Antibody mutations against a DUF1858 domain-containing protein from Ammonifex

Target (residues written without a prefix): MVVIGPQETVFDVVANFPQTIKVFREYEAKTGVCICCTALFETLEAVARRLDLPLEEMLAKLNAAIKEGSSG

Starting antibody Fv (heavy chain H: and light chain L:, each numbered sequentially): VH: EVQLVESGGGLVQPGGSLRLSCAASGYISDNYAIHWVRQAPGKGLEWVGMIFPLFLTARFNPNFKDRFTISADTSKNTAYLQMNSLRAEDTAVYYCATKRLYGGRFFYWGQGTLVTVSS VL: DIQMTQSPSSLSASVGDRVTITCKSSQSVYSRLFGGDSLAWYQQKPGKAPKLLIYWASDLQSGVPSRFSGSGSGTDFTLTISSLQPEDFATYYCQQARKGRVTFGQGTKVEIK

The predicted pose of the binder on its target:
Amino acid sequence: MVVIGPQETVFDVVANFPQTIKVFREYEAKTGVCICCTALFETLEAVARRLDLPLEEMLAKLNAAIKEGSSG
Amino acid sequence: EVQLVESGGGLVQPGGSLRLSCAASGYISDNYAIHWVRQAPGKGLEWVGMIFPLFLTARFNPNFKDRFTISADTSKNTAYLQMNSLRAEDTAVYYCATKRLYGGRFFYWGQGTLVTVSS
Amino acid sequence: DIQMTQSPSSLSASVGDRVTITCKSSQSVYSRLFGGDSLAWYQQKPGKAPKLLIYWASDLQSGVPSRFSGSGSGTDFTLTISSLQPEDFATYYCQQARKGRVTFGQGTKVEIK
Repeated sequence: MVVIGPQETVFDVVANFPQTIKVFREYEAKTGVCICCTALFETLEAVARRLDLPLEEMLAKLNAAIKEGSSG
Repeated sequence: EVQLVESGGGLVQPGGSLRLSCAASGYISDNYAIHWVRQAPGKGLEWVGMIFPLFLTARFNPNFKDRFTISADTSKNTAYLQMNSLRAEDTAVYYCATKRLYGGRFFYWGQGTLVTVSS
Repeated sequence: DIQMTQSPSSLSASVGDRVTITCKSSQSVYSRLFGGDSLAWYQQKPGKAPKLLIYWASDLQSGVPSRFSGSGSGTDFTLTISSLQPEDFATYYCQQARKGRVTFGQGTKVEIK
């Protein structure tokens, strides 16, 4: 079973699971920062630390998003 | 089906600049990356860089020391390679290629465009 | 960055021979997210763009003859041509694509006697 972990880059997540883009857009709406535009090659852990985001919540939302459907 | 056509190659003097285009026809999903790969005469393949057009974000082979930039115009389904401060060793056929990063879908290559850097 | 080393640099073989080409990476190319190795093999004939043969180390691209196979994992990978044909004269490249970066091996030229 695929599990998105903190060491995955934003690029690897969104390139393989486009449905996860909506999760990053939710954080963009709250912070004003486009994570995919500015941090595409950073790890999820590094992005969360730099932008002061709740990493465990973000991981949970990303993993929930990949369970909802296939990439495509 | 996707077709890629490179254009913009030609003869240029050392120190000059040149912009290559990679026009895509057919359907390309938003999660495809567009890559530039070059091949000097008689040599192997060398990755130049890539752009993820959905976010207009690029990544480069560090060997080019910031002389090259990659951009895209999604309304034209076209990616660009801007090459500055050209040197003789930049002489090569330049290919564009699309690849789904991990999906195992088709990988498409253009036929290449020749760049010659010579006095 | 990840270095890719192919062996041999060139070889000559007869039609019908089994040909083996190896590719070694300086770091693992395994993707935990996909559960597989991010490694591909390409064939390139003179004057032509490269053609994808194998992806995920061992998956055969649609339309590629079954005499081509890929194996290996982690850092050590092999392309095998089980019975060499005249049209297999070409140069072969391995390629890794971890974390949005791509590295090619230096290539292996296969010549048919």

All structures here were modeled, so every effect on binding is a prediction rather than a measurement.

1. H:F55→L, in CDR-H2, was predicted to bind far more weakly than the template, the best design so far and initially the starting antibody. The phenylalanine had rested against helical residues I21, C36 and C37, whereas the candidate could not be placed reliably. Leucine is also hydrophobic, so this patch may need a broad, flat ring.

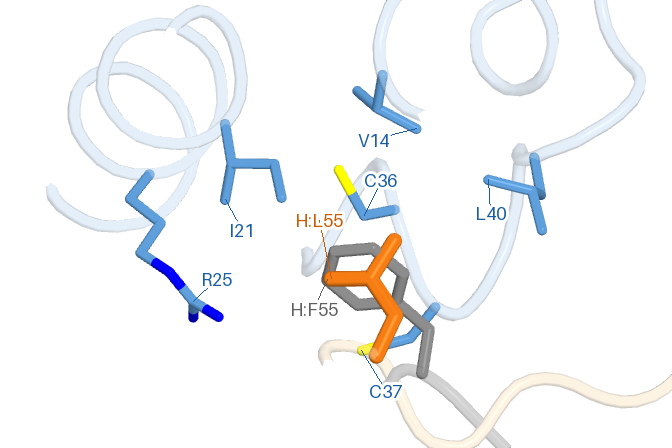
H:F55→L near I21, C36 and C37, with the old side chain gray, the new one orange and target residues blue. In every panel, a dashed line is a polar contact in that particular model; only those that persist from model to model count as bonds in the text.

2. H:Y102→L, in CDR-H3, was predicted to be tolerated, with no real gain. Tyrosine had lain against N16, while leucine only grazed A15 and N16, suggesting that the ring contributed little. The template stayed.

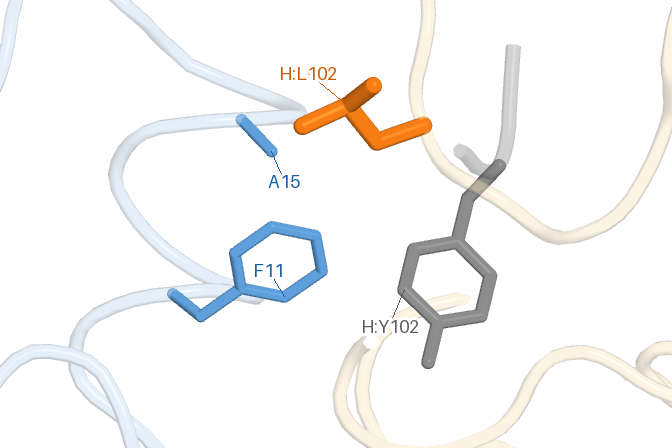
H:Y102→L near F11 and A15, with the old binder overlaid on the new pose.

3. With H:T57→K, in CDR-H2, predicted binding was essentially unchanged, as was the template. Lysine kept the hydrogen bond to the C37 backbone and the contact with L40 but lost F41, apparently at little net cost.

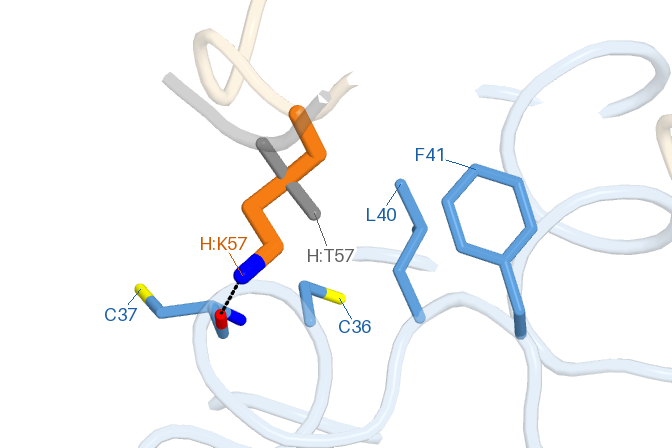
H:T57→K beside C36, C37, L40 and F41.

4. H:L101→F + H:G104→K, both in CDR-H3, was predicted to bind more tightly and became the template. Phenylalanine met F11 and A15 just as leucine had, perhaps covering this nonpolar helix face more fully. Neither residue at H:104 touched the target consistently, but replacing glycine can restrict a loop's shape, so either mutation could have helped.

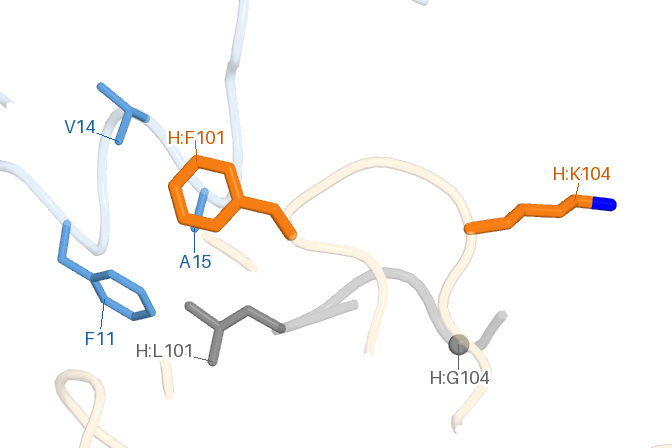
H:L101→F + H:G104→K near F11, V14 and A15, with the old binder overlaid on the new pose.

5. H:F55→V + L:L33→Y was predicted to be severely damaging and was dropped. In the template, H:F55 covered I21, C36, C37 and L40, and L:L33 in CDR-L1 lay against E8, D12, V13, N16 and F17. The candidate had no dependable binding position. Given candidate 1, losing the H:F55 ring may have sufficed, leaving the tyrosine's effect unknown.

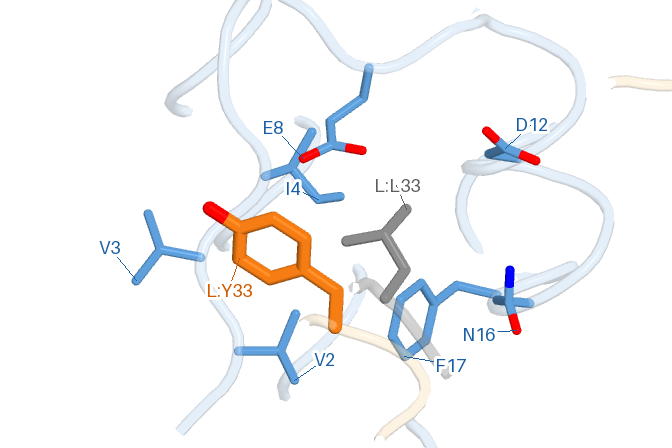
L:L33→Y among I4, E8, D12 and F17, with the candidate overlaid on the earlier pose.

6. For H:F55→M + H:F101→I, the prediction was much weaker binding, and the template stood. The pair removed the rings facing the I21/C36/C37 patch and the F11/A15 surface, and modeling found no convincing arrangement. Flexible methionine and branched isoleucine may replace flat rings poorly, although their effects could not be separated.

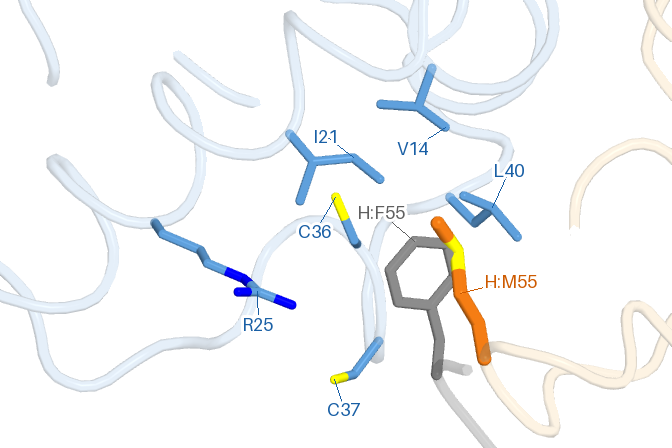
H:F55→M near I21, C36, C37 and L40.

7. L:F34→L, in CDR-L1, was predicted to be advantageous and was carried forward. Phenylalanine had only brushed N16 in the template, whereas the smaller leucine settled against it, and H:F52 gained contact with A15. A closer fit along this helix may have outweighed the losses: H:F55 left C37, H:T57 lost its hydrogen bond there, and H:Y102 left P18.

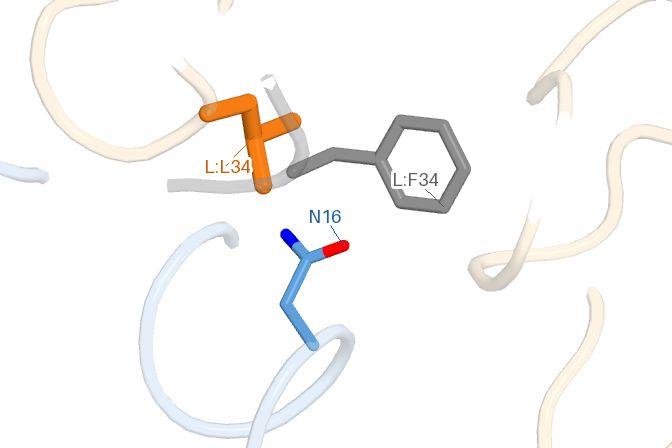
L:F34→L beside N16.

8. L:L33→T was predicted to bind more weakly and was not kept. Leucine had spanned V2, I4, E8, D12 and F17, but threonine retained only E8. The shorter, more polar side chain probably left the hydrophobic residues uncovered. New contacts elsewhere, including a salt bridge from L:R98 to E8 and a backbone hydrogen bond from L:K99 to D12, evidently did not compensate.

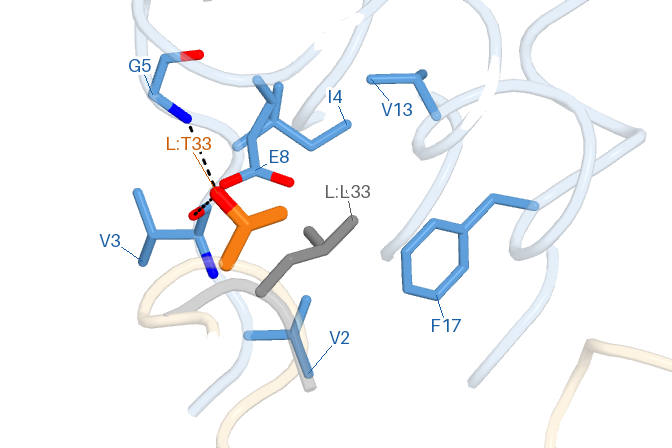
L:L33→T near V2, I4, E8 and F17.

9. H:F55→I + L:L34→G was predicted to be highly damaging, leaving the template in place. Isoleucine still reached I21 and C36, and glycine traded side-chain contact with N16 for a backbone hydrogen bond. However, H:F101 lost F11 and L:K99 lost T9, while L:L33 gained V13 and N16. Either mutation might have shifted the antibody into a poorer fit.

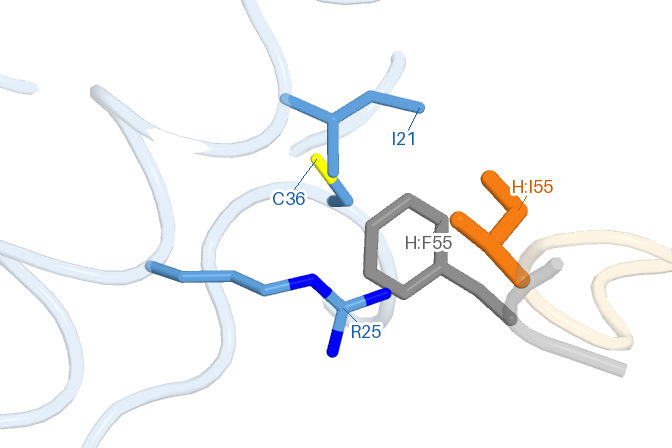
H:F55→I near I21, R25 and C36, with the old binder overlaid on the new pose.

10. H:R59→K, in CDR-H2, made no appreciable difference to predicted binding and was not adopted. Both residues leaned on F41 in a target loop, so arginine's guanidinium group seemed dispensable.

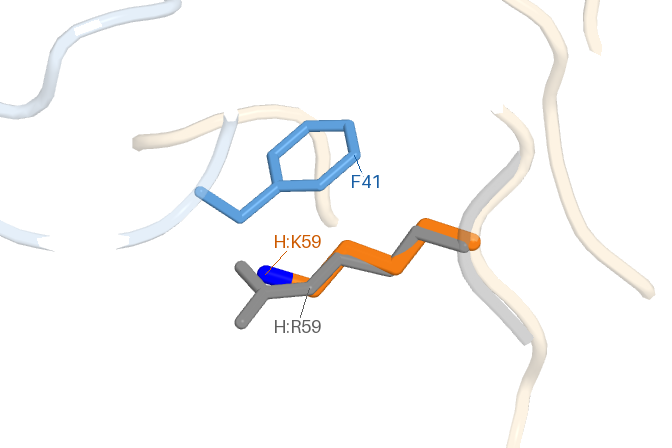
H:R59→K beside F41.

11. The CDR-H3 candidate H:F101→H + H:R105→F was predicted to bind far more weakly and was set aside. The more polar histidine held none of phenylalanine's contacts with F11, A15 and N16, and replacing arginine removed a hydrogen bond to N16. CDR-H2 gained contacts with V14 and C37, but these apparently could not offset the combined loss.

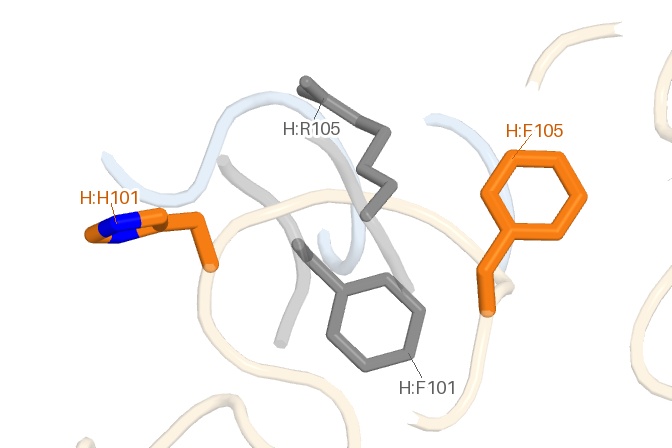
H:F101→H + H:R105→F, with the old binder overlaid on the new pose and no target residue close enough to be drawn.

12. H:F52→E + L:L33→E was predicted to be severely damaging and was discarded. H:F52 in CDR-H2 had covered F11, A15 and L40, and L:L33 had bridged V2, I4, E8, D12 and F17. With the glutamates, placement became unreliable. Burying charge against nonpolar surfaces is costly, and E8 and D12 may also have repelled L:E33.

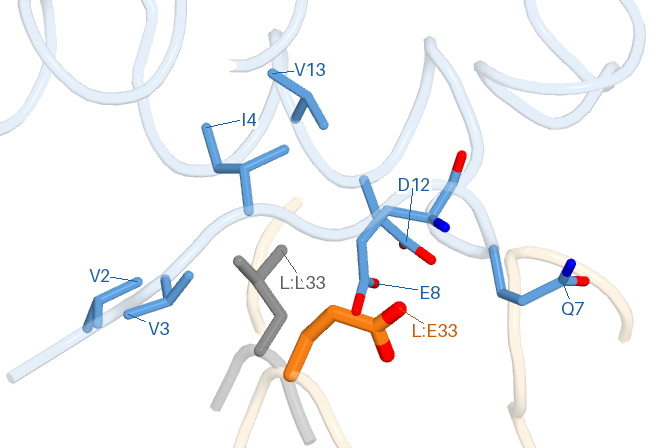
L:L33→E near I4, E8 and D12, with the candidate overlaid on the earlier pose.

13. Much weaker binding was predicted for H:M50→L + H:F55→G, both in CDR-H2, so the template remained. Leucine only skimmed F11 and F41, where methionine had made firm contact. Glycine lost I21 and scarcely reached C36 and C37. Neighbors picked up F11, V14 and I21, but H:F101 left F11 and A15. The missing H:F55 ring was a likely contributor, with the cost of H:M50→L unresolved.

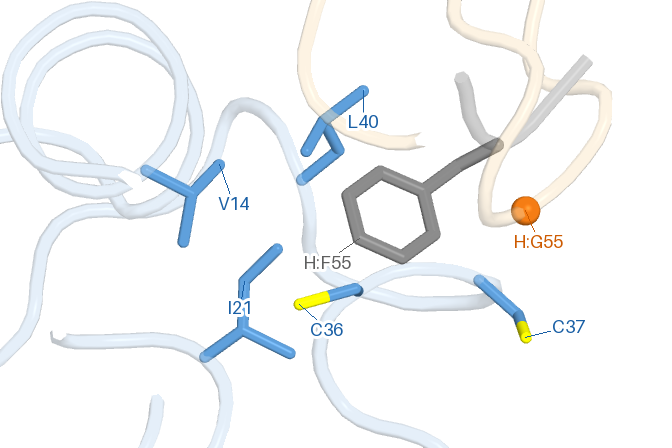
H:F55→G near I21, C36, C37 and L40.

14. H:R59→T was predicted to be tolerated, without displacing the template. Threonine still touched F41, so neither length nor positive charge appeared necessary here. The hydrogen bond from H:R105 to N16 also vanished, suggesting that it was not essential.

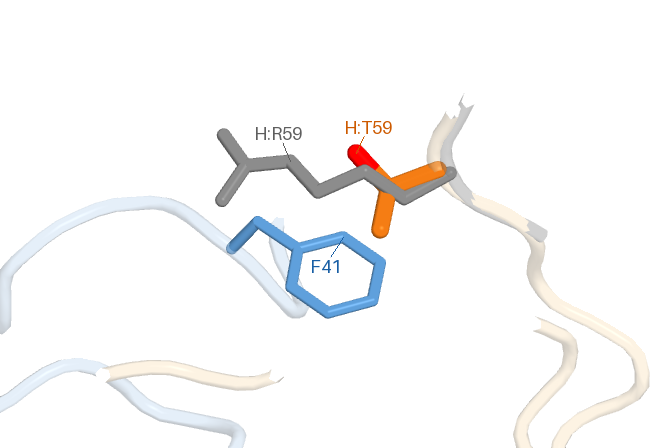
H:R59→T beside F41.

15. H:L54→D + H:F101→L was predicted to bind far more weakly and was not retained. H:L54 in CDR-H2 had just grazed I21, and aspartate made no lasting contact. Leucine at H:101 kept F11 and A15 but lost N16, while H:F52 lost A15. H:Y102 gained N16 and P18, and H:T57 bonded to C37 again. These shifts did not clearly explain so large a decline, and the new charge, the smaller side chain or both could have been responsible.

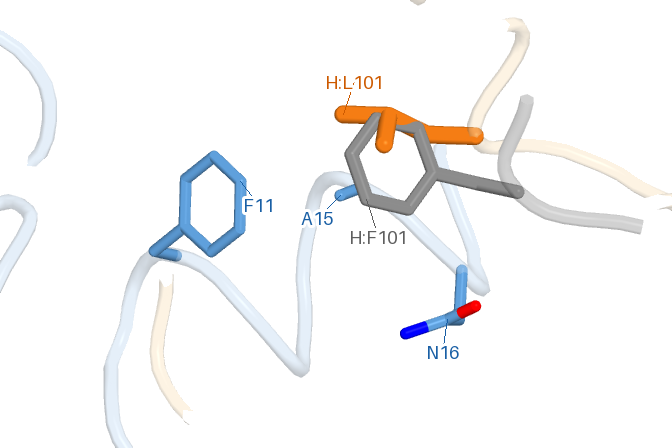
H:F101→L near F11, A15 and N16.

16. H:F52→Y was predicted to bind more tightly and became the template. Tyrosine preserved the ring's contacts with F11, A15 and L40, and H:T57 recovered its hydrogen bond to the C37 backbone. The added hydroxyl had no evident hydrogen-bond partner on the target, so the benefit may have come from a subtle repositioning of CDR-H2.

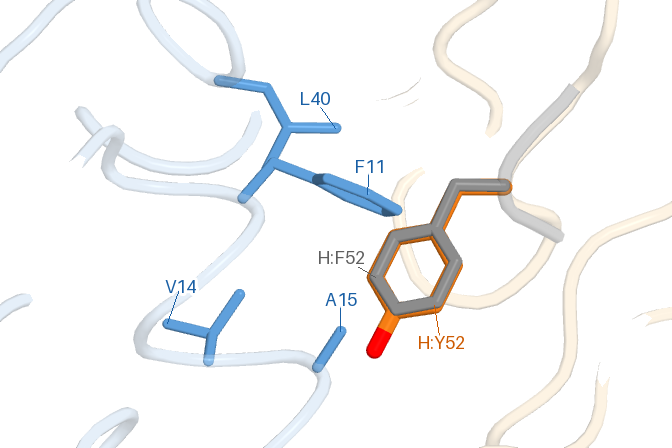
H:F52→Y beside F11, V14, A15 and L40.

Candidate 16 was the best overall, carrying H:F52→Y + H:L101→F + H:G104→K + L:F34→L. It was predicted to bind far more tightly than the starting antibody, with moderate confidence in the modeled interface.

Final design: VH: EVQLVESGGGLVQPGGSLRLSCAASGYISDNYAIHWVRQAPGKGLEWVGMIYPLFLTARFNPNFKDRFTISADTSKNTAYLQMNSLRAEDTAVYYCATKRFYGKRFFYWGQGTLVTVSS VL: DIQMTQSPSSLSASVGDRVTITCKSSQSVYSRLLGGDSLAWYQQKPGKAPKLLIYWASDLQSGVPSRFSGSGSGTDFTLTISSLQPEDFATYYCQQARKGRVTFGQGTKVEIK

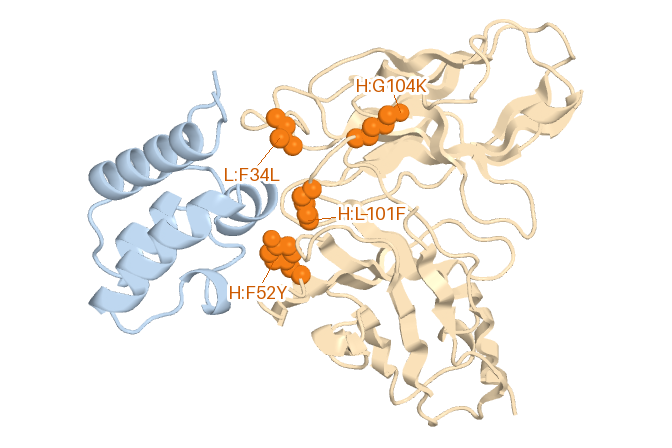
The final complex, with the target pale blue, the binder pale orange and side chains that differ from the start shown as orange spheres.

The predictions favored close coverage of the target's hydrophobic patches. The clearest preference was for phenylalanine at H:55, against I21, C36 and C37: every candidate replacing it fared far worse, though only leucine was tested alone. Around F11 and A15, they favored aromatic rings, with tyrosine at H:52 and phenylalanine at H:101, the latter supported only by paired mutations. Leucine suited both L:33, where it reached I4 and F17, and L:34, against N16. H:M50 covered F11 and F41 but was never varied alone, and H:57, H:59 and H:102 accepted the substitutions tried.

The predictions argued against removing the H:55 ring or placing a short polar residue at L:33. Less certainly, they discouraged acidic residues at H:52, H:54 and L:33, histidine at H:101 and glycine at L:34, each seen only alongside another mutation.